The target was a stress-response A/B barrel domain-containing protein from Sordariomycetes.

Target sequence: MTVTHILLVSFKASASQATIDSICKRIIAFKDTCLDPSGKPYVLATSGGINNNPEHSNKNMTHGFIIEFRNDADRVYFLDVDPAHKEFVKHIDPNNNDFLTLDFTDGAYGP

Starting minibinder sequence: SKKEIREKIIALLVKGANDGSALAIVWLEYLKHNPKWRGAMNLSDKQEKKLAKQYKKLKKEKPDEVAKLMANFKKLLQ

Co-folded model of the target and the binder:
């Protein structure tokens, strides 16, 4: 039922630390700013930060974030419709080299 | 293709509706009046009857919430 959305970001070298901080705070704020069409918050949890793994198995990703949803419909609404998500995309697009998303339901490993 | 993407989204919304999500139930009702989305809804007769029953029940029990969701979907998806 619960859907975990993983976002890994590689910020451009040209992105200032102030810009990076602002984008990171925007992602963390989704639990408060993402509202469904009835005006209710629907994101269960957000967390994330800069990579601190010393092993460098990060594919040049600099930051990681986790966003938790109640169900698949809320995740689809977030990605395709949510105005706060659309605004976030406008801020991250000129400032990232690459990103990777991976979604799963806990305990679902495939057929 | 865009039709395949719409089919995958519909499947996820149906799963949400089966779990009792008001958002999913109202969203599906909204989308069935859009020709592109209607064409992607390959639902069985059993699934369509279940969704219709869920929508009628939700509208009876929470008429203001349903009205607000529907009105705001029209704004958000234009």
């Amino acid at each position: 039922m619960t859907v975990t959305h993983i976002l890994l970001v590689s910020f451009k070298a040209s992105a200032s630390q102030a810009t990076i901080d602002s984008i990171c705070k925007r992602i963390i704020a989704f639990k408060d700013t993402c509202l469904d069409p009835s005006g209710k918050p629907y994101v269960l949890a957000t967390s994330g930060g800069i990579n601190n793994n010393p092993e460098h198995s990060n594919k040049n990703m600099t930051h990681g974030f986790i966003i938790e949803f109640r169900n698949d419909a809320d995740r689809v609404y977030f990605l395709d419709v949510d105005p706060a998500h659309k605004e976030f995309v406008k801020h991250i697009d000129p400032n990232n080299n690459d990103f990777l998303t991976l979604d799963f339901t806990d305990g679902a490993y495939g057929p | 293709s865009k039709k395949e993407i719409r089919e995958k989204i519909i499947a996820l919304l149906v799963k949400g509706a089966n779990d009792g999500s008001a958002l999913a139930i109202v969203w599906l009702e909204y989308l069935k009046h859009n020709p592109k989305w209607r064409g992607a809804m390959n639902l069985s007769d059993k699934q369509e009857k279940k969704l219709a029953k869920q929508y009628k029940k939700l509208k009876k029990e929470k008429p203001d919430e349903v009205a607000k969701l529907m009105a705001n979907f029209k704004k958000l998806l234009q």

Every structure and outcome described here reflects a computed view of the interface, not a laboratory measurement.

## Variant 1: W27M

Predicted binding strength for the W27M variant was lower than for the starting design, which served as the baseline. Trp27, in the binder's second helix, had rested against Val76, Tyr77 and Val81 on a helical stretch of the target. With methionine there, the binder could not be placed reliably. A slim, flexible chain probably could not cover this nonpolar patch as the broad indole ring had.

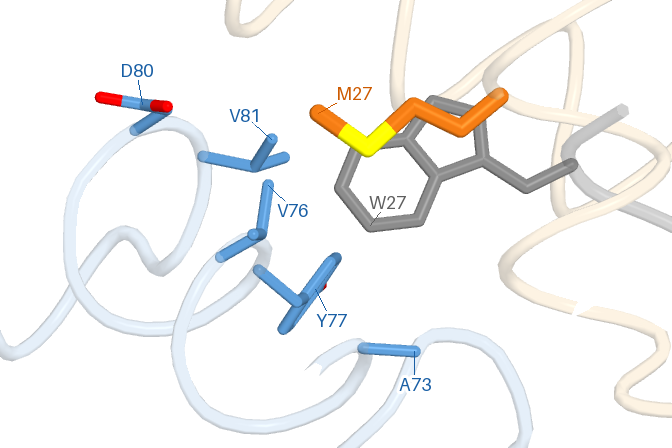
W27M beside target Val76, Tyr77 and Val81, with the old side chain in gray, the new one in orange and target residues in blue. Only one of the repeated predictions is pictured each time, with dashes for its possible hydrogen bonds; some don't hold up in repeat predictions, and the text doesn't count them.

## Variant 2: L69M

Against the target, the L69M variant was predicted to perform far better than the baseline. In the binder's fifth helix, Met69 met the same target loop residues as leucine had, Pro37 and Ser38. Elsewhere, binder Leu23 gained contact with target Asp74, while binder Leu76 lost contact with target Pro37. The unbranched methionine may have followed the loop's contour more closely, although the contacts alone did not explain so large a gain. This variant became the baseline.

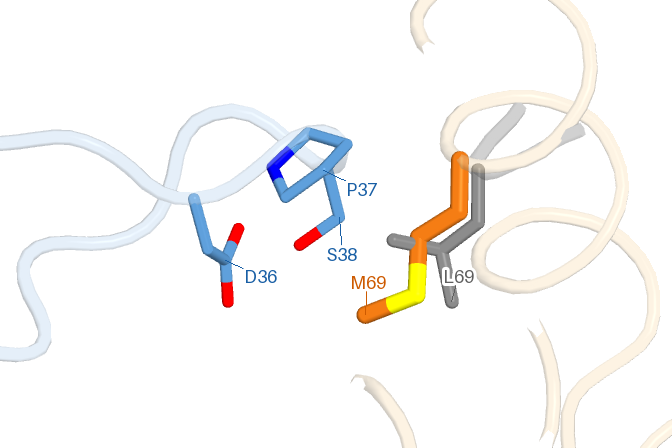
L69M beside target Asp36, Pro37 and Ser38.

## Variant 3: D19T and L23Y

After D19T and L23Y, the binder was expected to bind far more loosely than the baseline. Asp19, in its first helix, had only grazed target Met1, whereas Leu23, in the second, had nestled against target Pro37, Asp74 and Tyr77. The variant gave no dependable complex. Crowding by the larger tyrosine was a plausible cause, but neither change was tested alone.

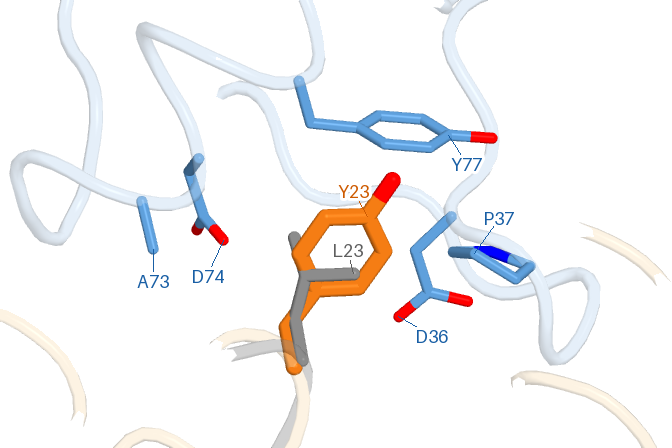
L23Y laid onto the baseline pose, near target Pro37, Asp74 and Tyr77.

## Variant 4: L13Y

With L13Y, computed binding came out far weaker than for the baseline. Leu13, in the binder's first helix, had lain against target Ala73, and the tyrosine's contacts could not be established. Alanine lets a partner helix approach closely, so there may have been too little room for a long, rigid ring.

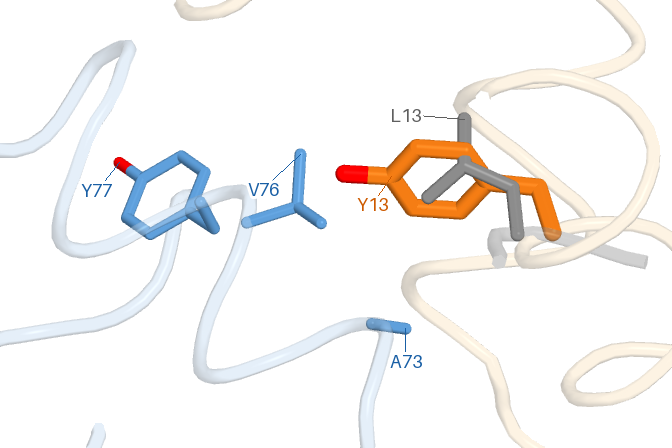
L13Y beside target Ala73, Val76 and Tyr77.

## Variant 5: K68Y

Predicted affinity after K68Y was greatly reduced from the baseline. Lys68, in the binder's fifth helix, had leaned on target Ser38, and with tyrosine the binding arrangement became uncertain. A bulky aromatic group perhaps suited the edge of this loop poorly, though such a modest contact offered little explanation for the size of the loss.

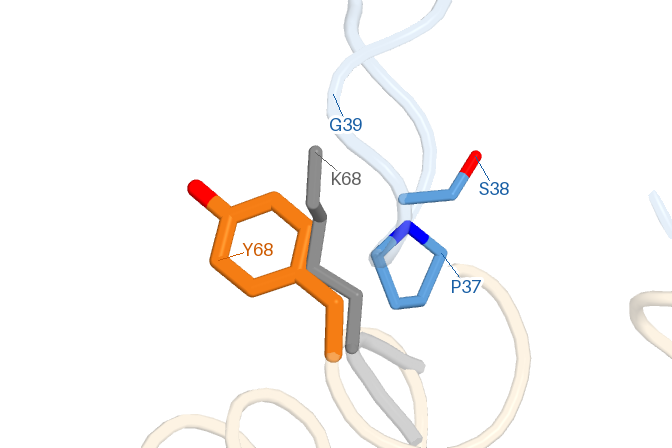
K68Y beside target Pro37, Ser38 and Gly39.

## Variant 6: L23A and L76R

The variant carrying L23A and L76R looked, in prediction, like a large step backward from the baseline. Binder Leu23 had touched target Pro37, Asp74 and Tyr77, and Leu76, in the binder's fifth helix, had touched target Tyr77, Val81 and Pro83. Neither replacement could be located with confidence. Alanine may have left a cavity, and arginine may have brought charge onto a nonpolar surface, but their effects could not be separated.

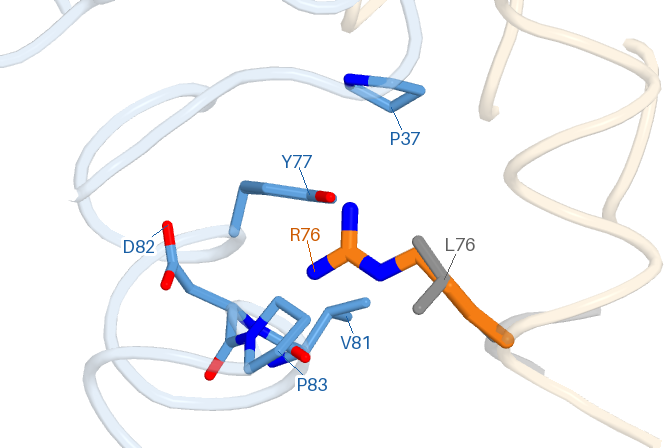
L76R laid onto the baseline pose, near target Tyr77, Val81 and Pro83.

## Variant 7: W27L

Modelled binding strength for the W27L variant was far lower than for the baseline. No trustworthy arrangement replaced the packing of binder Trp27 against target Val76, Tyr77 and Val81. Leucine, like methionine before it, kept the position hydrophobic, which suggested that the size and flat face of tryptophan mattered as well.

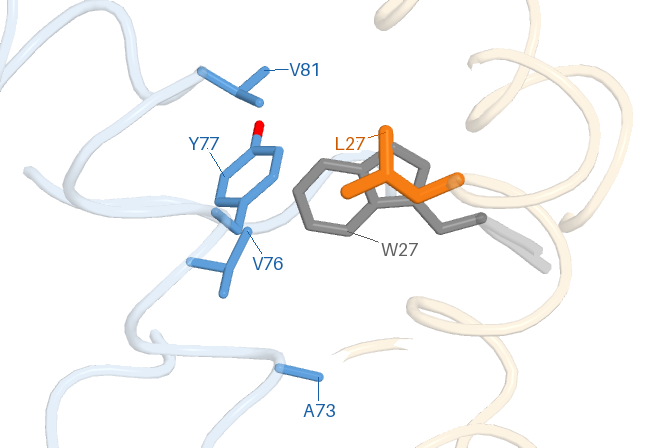
W27L beside target Val76, Tyr77 and Val81.

## Variant 8: W27M and K68A

Against the target, the variant combining W27M and K68A was predicted to perform far worse than the baseline. The binder gave up both the ring that had covered target Val76, Tyr77 and Val81 and the long chain beside target Ser38, and its position was left unresolved. W27M had already been unfavorable alone, so the result said little about alanine at position 68.

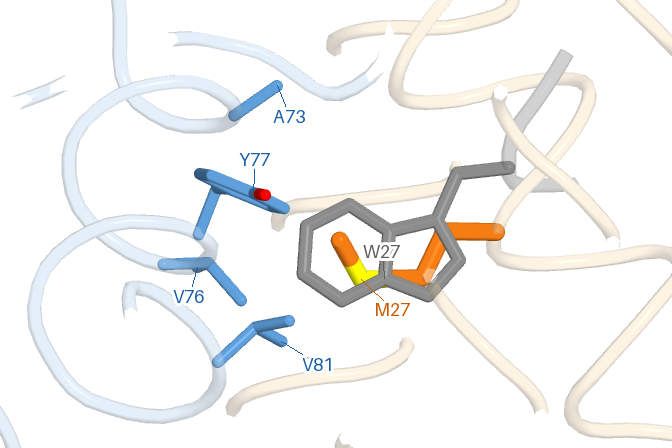
W27M, from the paired changes, beside target Val76, Tyr77 and Val81.

## Variant 9: M69I

After M69I, the binder was expected to hold the target far more loosely than the baseline did. Its Met69 had fitted against target Pro37 and Ser38, whereas isoleucine yielded no credible complex. Both leucine and isoleucine therefore ranked below methionine despite their similar size. The loop seemed to favor a flexible, unbranched chain with a longer reach.

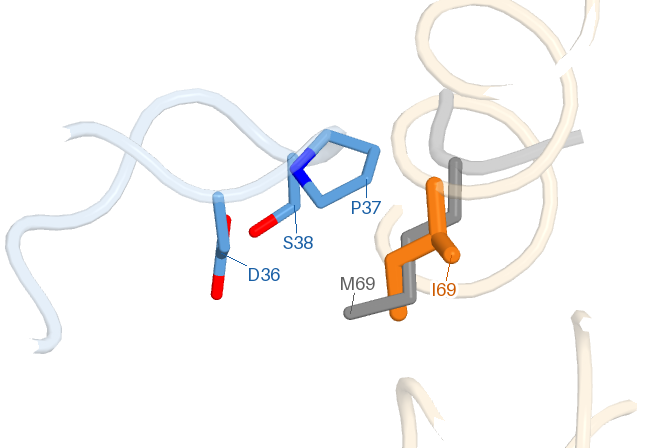
M69I laid onto the baseline pose, near target Asp36, Pro37 and Ser38.

## Variant 10: K15T and K68S

With K15T and K68S, predicted binding came out much weaker than for the baseline. Lys15, in the binder's first helix, had formed a salt bridge with target Asp72, while binder Lys68 had lain beside target Ser38. The new contacts were indeterminate. Short, neutral threonine could not supply that ion pair, a reasonable source of the loss, although the serine may also have contributed.

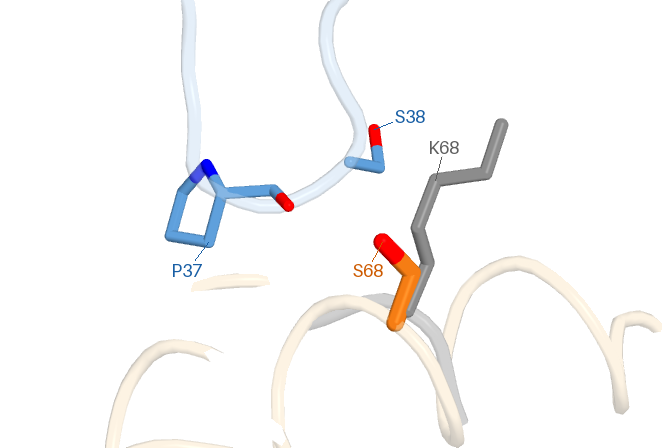
K68S laid onto the baseline pose, near target Pro37 and Ser38.

## Variant 11: S21K and K68A

Computed affinity after S21K and K68A fell far below the baseline. Ser21, in a binder loop, had only brushed target Asn71, Ala73 and Asp74, and binder Lys68 had contacted target Ser38. The variant had no well-defined placement. A long lysine may have been hard to fit where serine had sat, even with an acidic residue nearby, but the pairing left the cause open.

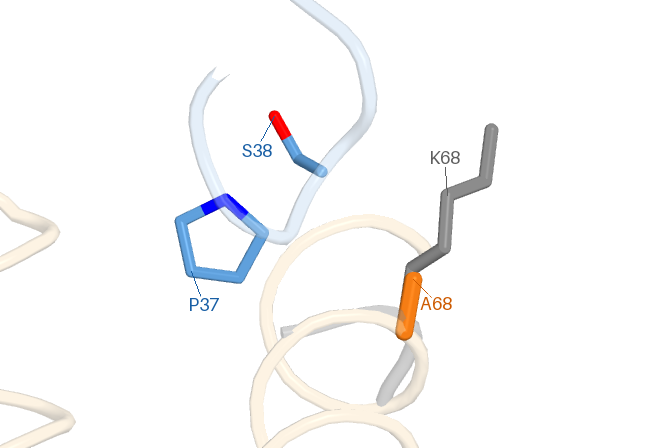
K68A laid onto the baseline pose, near target Pro37 and Ser38.

## Variant 12: L77F

In prediction, the L77F variant looked like a step backward from the baseline. Leu77, near the end of the binder's fifth helix, had packed against target Val81, and phenylalanine did the same. The ring found no new partner and may simply have matched the small, branched valine less well.

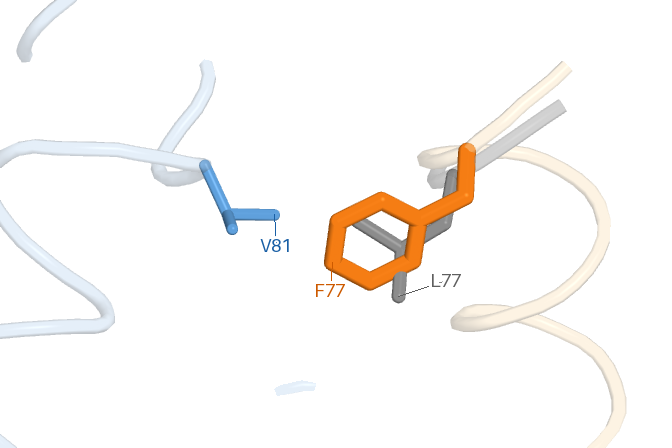
L77F beside target Val81.

## Variant 13: I5K

Predicted binding strength for the I5K variant was higher than for the baseline. Ile5, in the binder's first helix, had made no consistent contact with the target, but Lys5 formed a salt bridge with target Asp80. The gain probably came from placing a long, positively charged chain within reach of that carboxylate. This variant, carrying I5K and L69M, became the baseline.

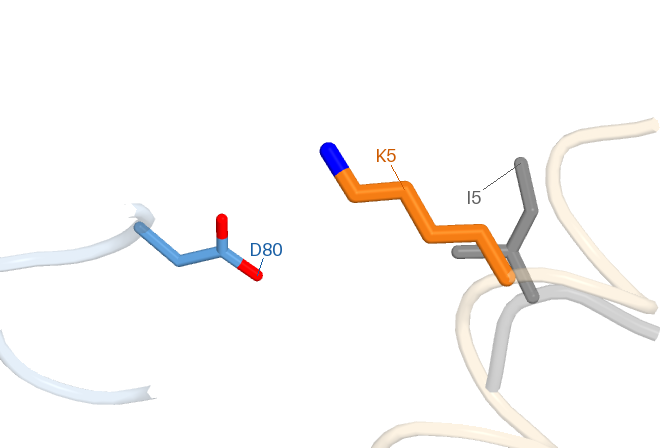
I5K beside target Asp80.

## Variant 14: A24F and L76F

Against the target, the variant with A24F and L76F was predicted to perform far worse than the baseline. Ala24, in the binder's second helix, had made only glancing contact with target Ala73, while binder Leu76 had sat against target Val81 and Pro83. No convincing complex emerged. Either ring could have held the surfaces apart, since a light contact need not mean spare room.

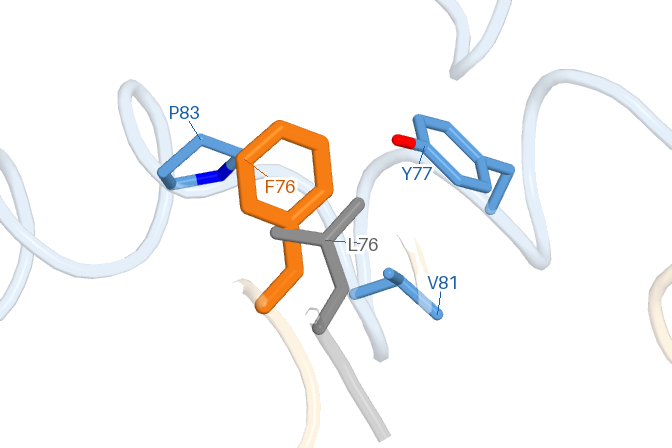
L76F beside target Tyr77, Val81 and Pro83.

## Variant 15: K68L and F73W

After K68L and F73W, both in the fifth helix, the binder was expected to bind more tightly than the baseline. Its Leu68 still packed against target Ser38, but lacked the hydrogen bond that Lys68 had made to that residue's backbone. Binder Trp73 kept phenylalanine's partners, target Pro37 and Tyr77.

Nearby, binder Leu76 regained target Pro37 and lost target Val81, binder Asn72 stopped packing against Pro37, and binder Glu65 came close to the like-charged target Asp36. The larger indole may have covered the proline and tyrosine more fully, but neither change could be credited alone. Both were carried into the new baseline.

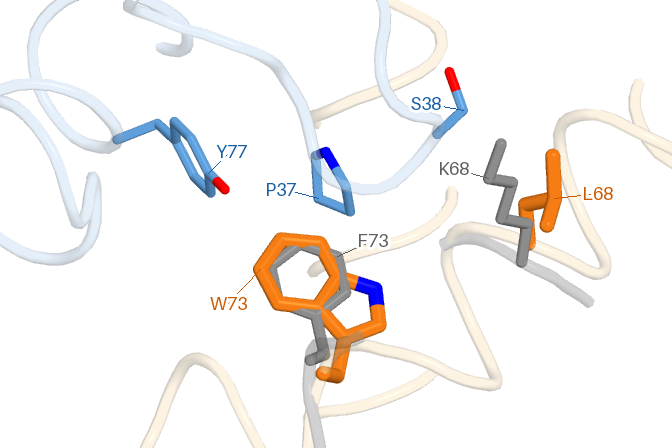
F73W and K68L beside target Pro37, Ser38 and Tyr77.

## Variant 16: L68A

With L68A, computed binding came out about equal to the baseline. Binder Ala68 touched target Ser38 as leucine had, so leucine's extra bulk apparently added little. This was consistent with a role for binder Trp73 in the preceding gain, without excluding a benefit from removing the lysine. Leu68 was retained.

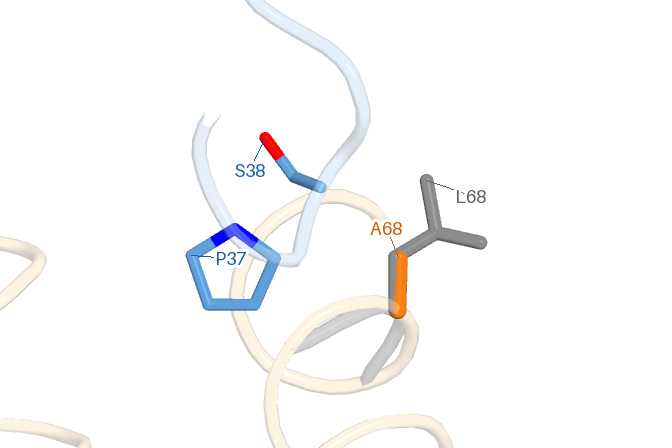
L68A beside target Pro37 and Ser38.

## The resulting design

The best design was variant 15, which carried I5K, K68L, L69M and F73W. It was predicted to bind far better than the starting design, and its interface was modelled with confidence.

Final minibinder sequence: SKKEKREKIIALLVKGANDGSALAIVWLEYLKHNPKWRGAMNLSDKQEKKLAKQYKKLKKEKPDEVALMMANWKKLLQ

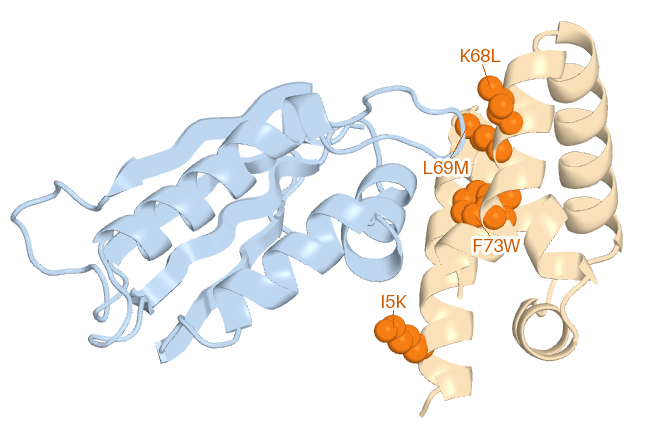
The whole final complex, with the target in pale blue, the binder in pale orange and the side chains that differ from the start as orange spheres.

## What the target favored

The predictions favored closely fitted nonpolar side chains over the target's helical surface. Binder position 27 did best with tryptophan across target Val76, Tyr77 and Val81. Binder Ile9 and leucines at 12, 13, 23, 76 and 77 supplied the surrounding packing, with single changes supporting leucine at 13 and 77.

At the target's Pro37 and Ser38 loop, the preferred binder offered unbranched methionine at 69, an aromatic ring at 73 that also reached target Tyr77, and a hydrogen bond from Asn72 to the target backbone. Leucine and alanine served about equally at 68. Complementary charges completed the interface, pairing binder Lys15 with target Asp72 and binder Glu65 with target Lys40. Lysine was also favored at binder position 5, although its bridge to target Asp80 was not among the final design's contacts.

The predictions disfavored smaller side chains at binder position 27, branched ones at 69, tyrosine at 13 or 68, and phenylalanine at 77. Changes at 15, 19, 21, 23, 24 and 76 fared poorly too, but were tried only in pairs. Added aromatic bulk accompanied a predicted gain only at position 73, where a ring already lay against the target.